Design review of a nanobody against a Pseudoalteromonas RICIN domain-containing protein

Target sequence: MSNNEYAISSQLSGLCMQIENASTSNGAKLEQWVCDHAKASQRFTLNSTGDDYFELKSSLSNKCVDIAGKLQTYGADIVQWQCYNGDNQRFQFIE

Starting nanobody sequence: QVQLQESGGGLVQPGGSLRLSCAASGRIGRPSAMSWFRQAPGKEREFVAVAYWIDGSTFYADSVQGRFTVSRDDAKNTVYLQMNSLKPEDTAVYYCAIELPLRGGLQLQYWGQGTQVTVSA

Computed backbone of the complex, before any changes:
Amino acid sequence: MSNNEYAISSQLSGLCMQIENASTSNGAKLEQWVCDHAKASQRFTLNSTGDDYFELKSSLSNKCVDIAGKLQTYGADIVQWQCYNGDNQRFQFIE
Amino acid sequence: QVQLQESGGGLVQPGGSLRLSCAASGRIGRPSAMSWFRQAPGKEREFVAVAYWIDGSTFYADSVQGRFTVSRDDAKNTVYLQMNSLKPEDTAVYYCAIELPLRGGLQLQYWGQGTQVTVSA
């Protein structure tokens, strides 16, 4: 795993996010899976957007992690999508 | 942006001691946990120890319980691994890992490059 790569995990499950089927397509879902840092589908790079926010890009597809559906209901999809600098594609550390 | 810097590895004789450090730097926020893992040649990476920030709890692999102690410096986002009574079986590359929560319920997991510990008669 290179210096600029991260895994993404859920605090609830401890499982890692991976790109479903190792897809490179827009709209491919991120799913929870047993953590395996050797898989490119579970590695992401952090790219600052010039403020306190950053993008997370798949090391496999170079697409952005995207929170589809802004509703605060369970079942909102996390997908990869072409980066467009939208709020659904920006993340921030907890201070 | 996030950097982990492991240090303190080296060559030591059986029965000796080493203290490893792992410092997190960059724009990282507050970690939820920092951990030590190790990987011997030809073997899979194995858990060694973890320190949690929320309640200060620590846990150890059975193979190091009583010999290794993990501690932390909250102000510096640094964790230490004190390794006592070292055995040849402890020879490995030791990796630090950090869990960094994000707003919205996800967290990043990041691994350092490792530091070599060699215990040789």

The site on this RICIN domain-containing protein comprised the strand from Y6 to S10, the loop residue Q11, the C-terminal stretch around F91 to I94, and hydrophobic strand residues including F54, L56 and I78. The starting binder met it mostly through CDR3. Numbering is sequential along each chain and follows no antibody scheme. All structures and binding effects here came from computation, not measurement.

Editing the binder by E99K+Q107L was predicted to make it bind less strongly. Both positions lay in CDR3. E99 had only grazed target S9, whereas Q107 had hydrogen-bonded to S9 and rested against S9 and Q11. The variant had no reliable pose, and the charge reversal could not be separated from the loss of the polar amide.

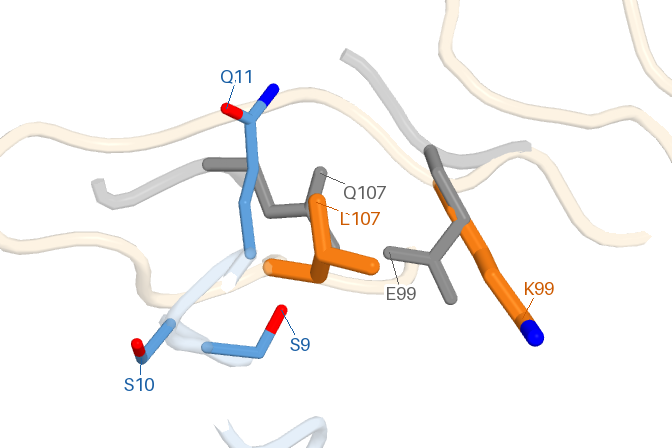
E99K+Q107L laid onto the earlier pose near target S9, S10 and Q11, with old side chains gray, new ones orange and target residues blue. Here and below, any dashes link polar atoms that lie close in one sampled model; the text counts only contacts that most of the models share.

With L108Y introduced, the computed verdict was impairment. L108, in CDR3, had nestled among target Y6, F54, L56 and F93. The tyrosine variant could not be placed with confidence, perhaps because a larger, hydroxyl-bearing ring fitted this hydrophobic pocket poorly.

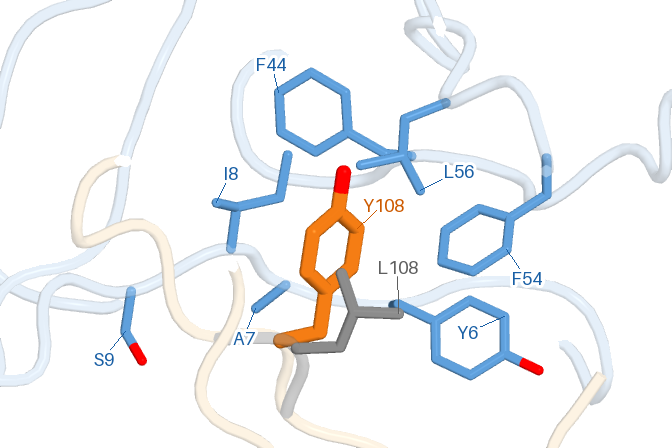
L108Y laid onto the earlier pose among target Y6, I8, F54 and L56.

The Q109L variant's predicted engagement with the target intensified. This CDR3 position kept its backbone pairing and packing with target A7 but gave up a hydrogen bond to H37. A nonpolar side chain may have suited the alanine's methyl group better than an amide did. The variant became the incumbent.

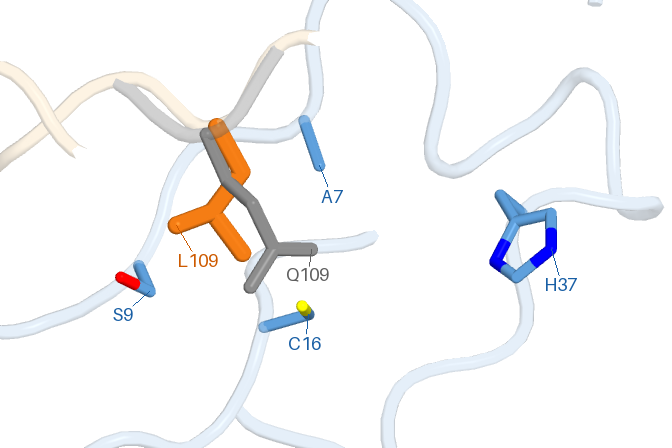
Q109L beside target A7, S9, C16 and H37.

P101K seemed to hurt modelled binding. Lysine kept the CDR3 proline's backbone bond and packing with target I94 and also reached Q11, while binder V2 lost its hydrogen bond to target Y6. These contacts did not clearly explain the decline.

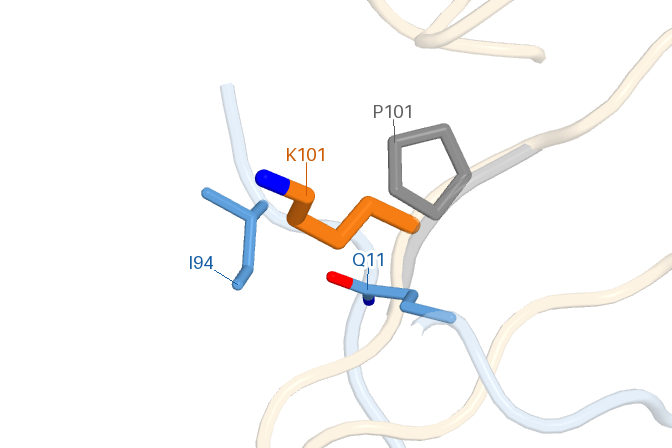
P101K near target Q11 and I94.

P101A+Q107L made the binder far worse in prediction. The pair removed both the proline ring beside target I94 and the amide beside S9 and Q11, and no dependable pose emerged. Q107L had now appeared in two weaker variants, though never alone.

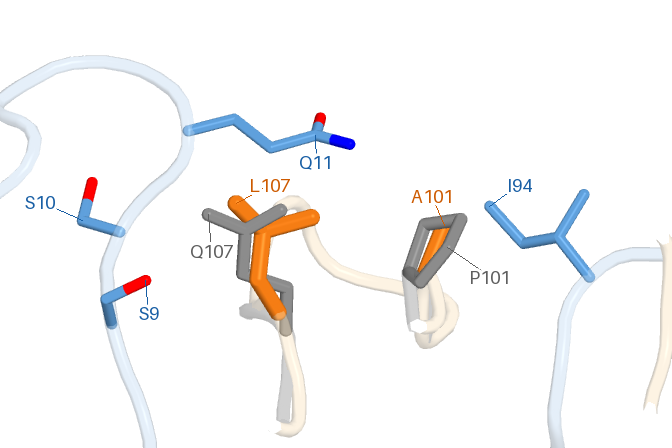
P101A+Q107L near target S9, S10, Q11 and I94.

Edited by P101A alone, the binder was expected to bind less strongly. The pose was again uncertain. Alanine offered target I94 less surface than proline and may have loosened the loop. The milder decline suggested that Q107L had added harm of its own in the preceding pair.

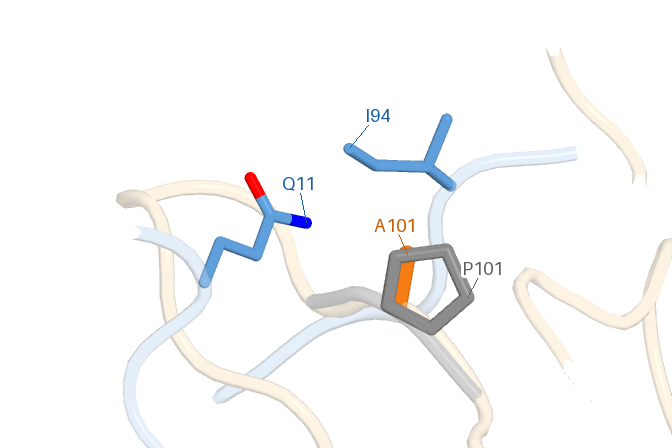
P101A near target Q11 and I94.

For L109M, the computed verdict was essentially no change. Methionine retained the backbone bond to target A7 but not leucine's packing against it, so that packing alone seemed to count for little. The incumbent kept leucine.

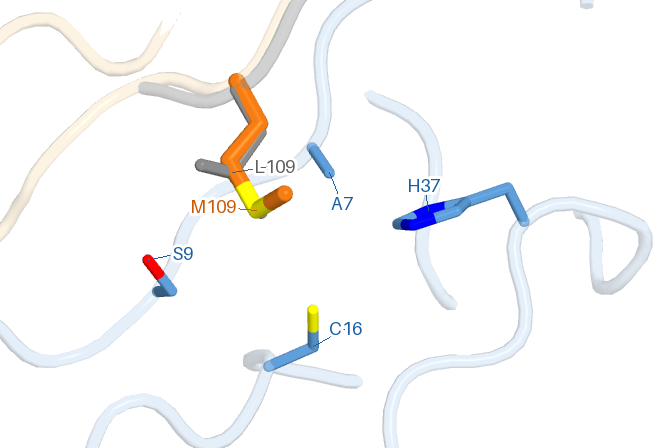
L109M beside target A7, S9, C16 and H37.

The R103K variant's predicted engagement remained about steady. Lysine preserved the CDR3 arginine's hydrogen bonds and packing with target Q92, although contact with I94 lapsed, as did that of binder W111 with target M1. Either long, basic side chain apparently served in this pose, and arginine stayed.

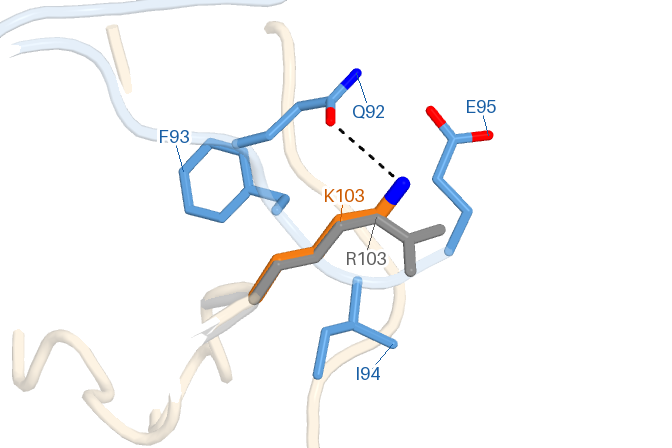
R103K along target Q92, F93, I94 and E95.

L102A+L106A appeared to hurt modelled binding badly. Within CDR3, L102 had lain against target F54, F91 and F93, and L106 against I8 and I78, with both backbones bonding to Q11. Shortening both left no credible pose, presumably because too little side chain remained to cover this hydrophobic surface.

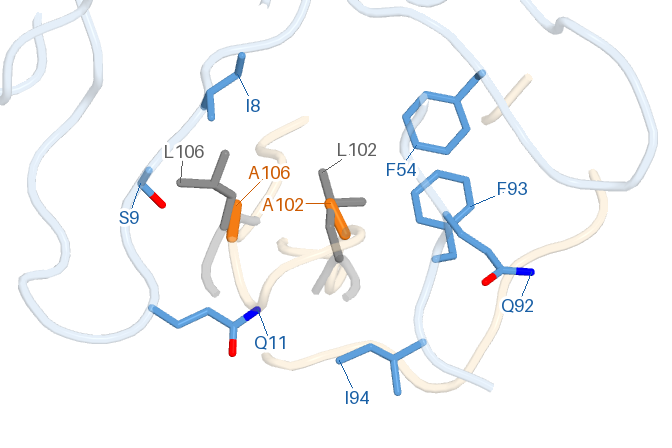
L102A+L106A laid onto the earlier pose near target I8, Q11, F54 and F93.

L102V+L108F made predicted binding far worse. One edit shortened the leucine on target F54, F91 and F93, and the other put a ring into the neighbouring pocket by Y6 and L56. The pose was unresolved. Since both replacements were nonpolar, shape seemed to matter as well, though neither edit could be blamed individually.

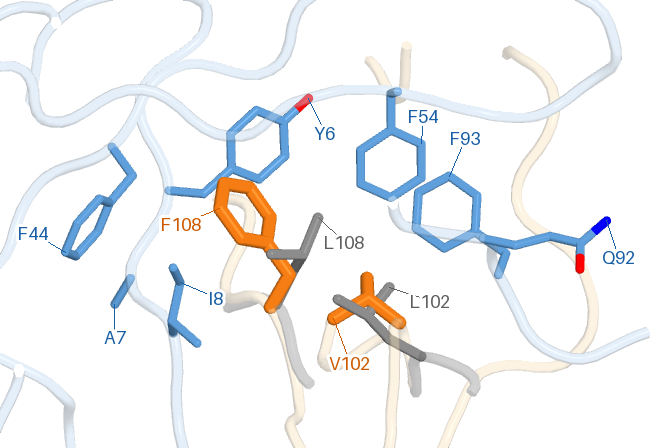
L102V+L108F laid onto the earlier pose near target Y6, I8, F54 and F93.

After editing by G29Q+L108I, the binder was expected to bind much less strongly. G29, in CDR1, had just brushed target F93 and I94, where glutamine would need more room. Isoleucine moved the branch point of side chain 108 closer to the backbone. Either could have disturbed the fit, and the model offered no trustworthy pose to decide between them.

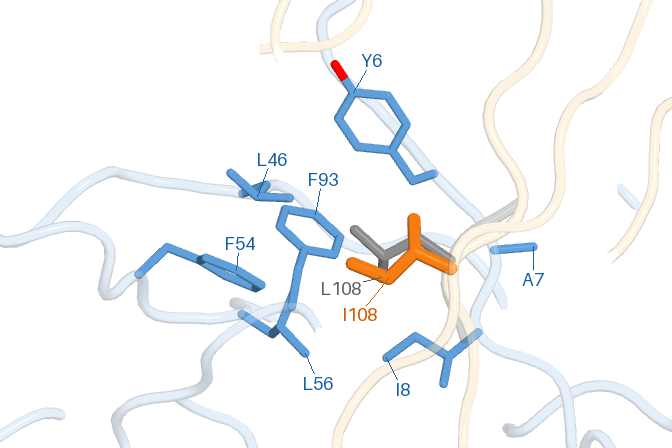
L108I among target Y6, I8, F54, L56 and F93.

With L108W introduced, the computed verdict was severe impairment. No reliable pose was found. Tryptophan fared worse than the smaller tyrosine had, consistent with limited room between target Y6, F54, L56 and F93.

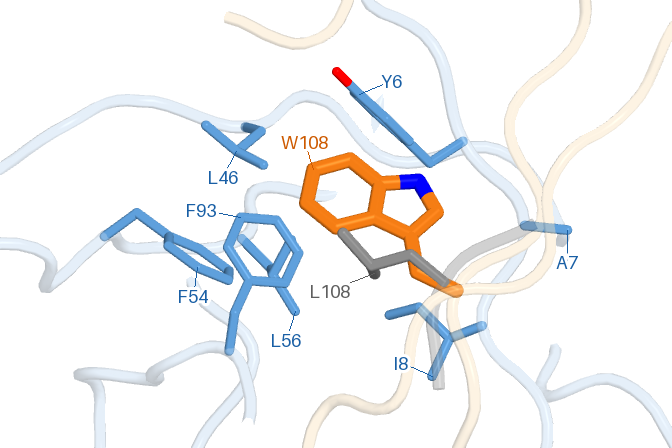
L108W laid onto the earlier pose among target Y6, F54, L56 and F93.

The G104A variant's predicted engagement strengthened. The CDR3 glycine had made no consistent contact, and alanine only skimmed target I67, Q72, T73 and Y74. Its neighbours changed more. Binder R103 gave up its bonds to Q92 and its contact with I94, instead bonding to the D87 backbone and lying against F91, while binder L106 gained target M17. The methyl group may have favored a better-fitting loop conformation. This became the incumbent.

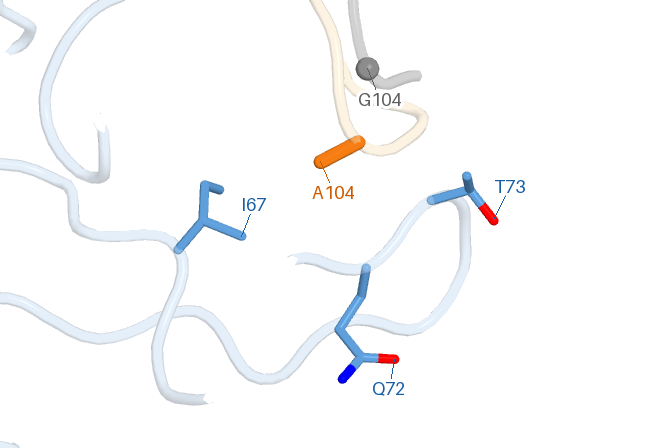
G104A near target I67, Q72 and T73.

L102Q+L106Q seemed to hurt modelled binding sharply. Glutamine kept roughly leucine's bulk but brought polar amides to target F54, F91 and F93 and to I8, M17 and I78. The variant had no convincing pose. Together with the alanine pair, this suggested that at least one of these positions needed both size and hydrophobicity.

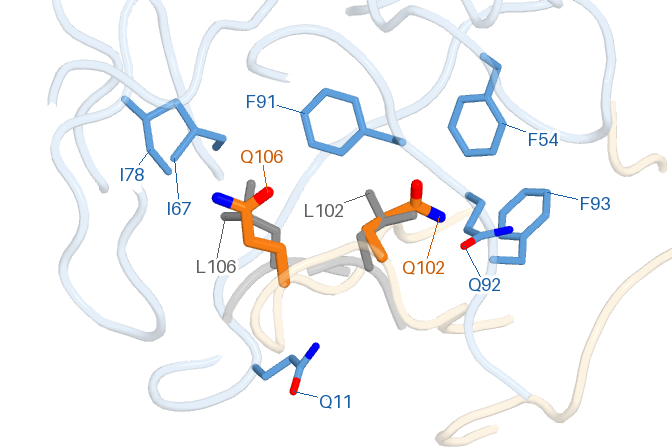
L102Q+L106Q near target F54, I78, F91 and F93.

L100F+Q107N made the binder better in prediction. F100, in CDR3, lay against target F93 as leucine had, now ring against ring. N107 kept the hydrogen bonds to S9 but no longer packed against S9 or Q11. Binder R27 lost its salt bridge to target D52, and binder L102 its contact with F93. Aromatic packing or the shorter amide may have outweighed those losses, but neither was tested alone. Both edits entered the incumbent.

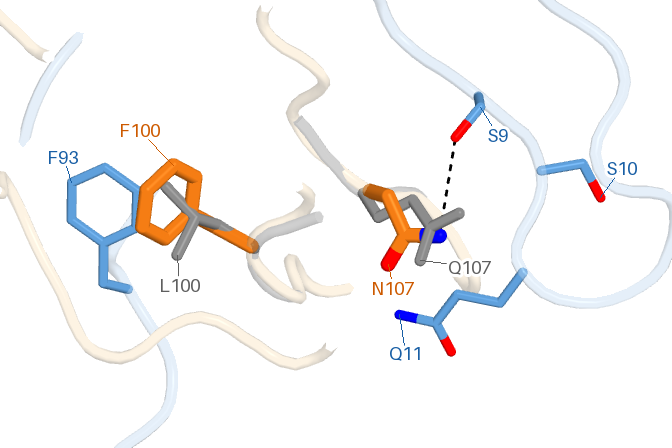
L100F+Q107N near target S9, S10, Q11 and F93.

Edited by P31A+P101K, the binder was predicted to bind more strongly. Position 31, in CDR1, had no lasting target contact before or after. Proline 101 had by then retained only its packing on target I94, and lysine restored the backbone bond and added Q11. Binder R30 gained packing and a hydrogen bond at target F93, and L102 returned to that ring, while the bond from V2 to Y6 and the side-chain bond from N107 to S9 disappeared. Because P101K alone had been unfavorable earlier, the gain could have come from P31A, the intervening edits, or their combination with lysine. The pair was carried forward.

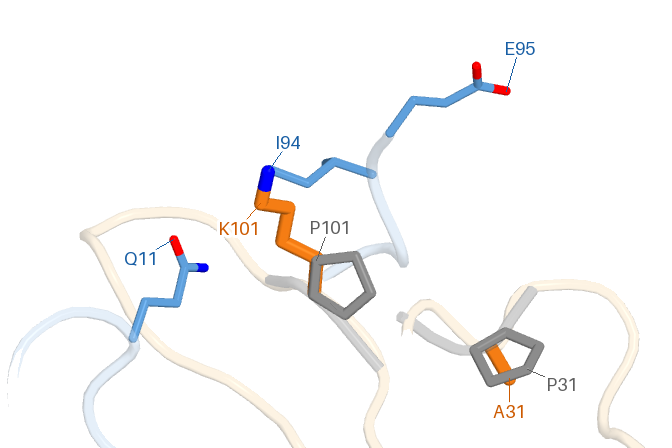
P31A+P101K, with target Q11, I94 and E95.

With K101G+L109I introduced, the computed verdict was impairment. Glycine kept the backbone bond to target I94 but lost the packing on I94 and Q11, while isoleucine reproduced leucine's contacts with A7. Binder Y110 lost target N3 and W111 lost C35, although binder Q1 gained N4 and N107 gained Q11. The missing side chain at 101 was a plausible cause, but was not isolated. The incumbent stood.

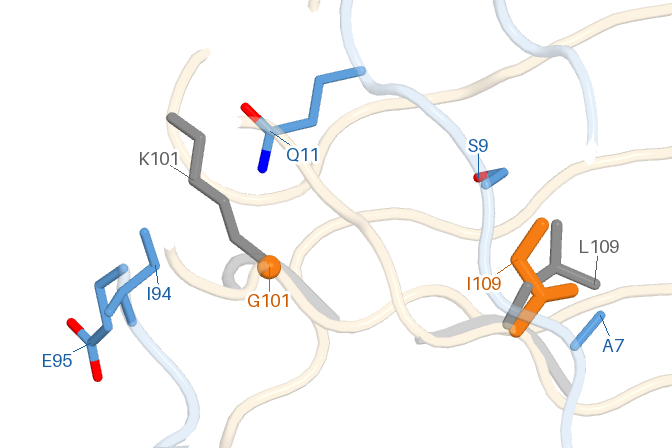
K101G+L109I near target A7, S9, Q11, I94 and E95.

The best design carried P31A+L100F+P101K+G104A+Q107N+Q109L. Its predicted binding was far better than that of the start, and its interface was modelled with confidence.

Final nanobody sequence: QVQLQESGGGLVQPGGSLRLSCAASGRIGRASAMSWFRQAPGKEREFVAVAYWIDGSTFYADSVQGRFTVSRDDAKNTVYLQMNSLKPEDTAVYYCAIEFKLRAGLNLLYWGQGTQVTVSA

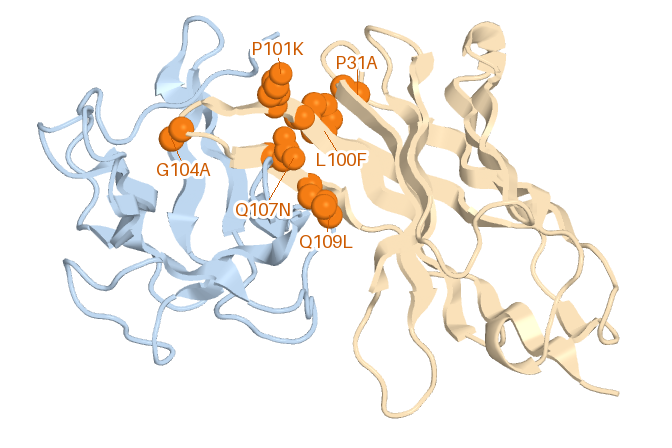
The final complex, with the target pale blue, the binder pale orange and side chains that differ from the start as orange spheres.

For this target, the predictions favored a CDR3 that pairs its backbone with target A7, S9, Q11 and I94 and lays three leucines on the hydrophobic surface. Binder L102 covered F54, F91 and F93, L106 covered I8, M17 and I78, and L108 sat among Y6, L56 and F93. Every variant that altered these leucines was predicted to be weaker. The clearest thing to avoid was a large aromatic at 108, while the evidence against smaller or polar residues at 102 and 106 came only from paired edits.

Around that core, the predictions favored alanine over glycine at binder position 104, and leucine or methionine at 109 beside target A7. They also supported phenylalanine at 100 together with asparagine at 107, where an amide looked safer than leucine. Position 103 accepted either arginine or lysine before the loop shifted. At 101, they favored a side chain substantial enough to rest on target I94 over alanine or glycine, with lysine ahead of proline only in the later design that also carried P31A.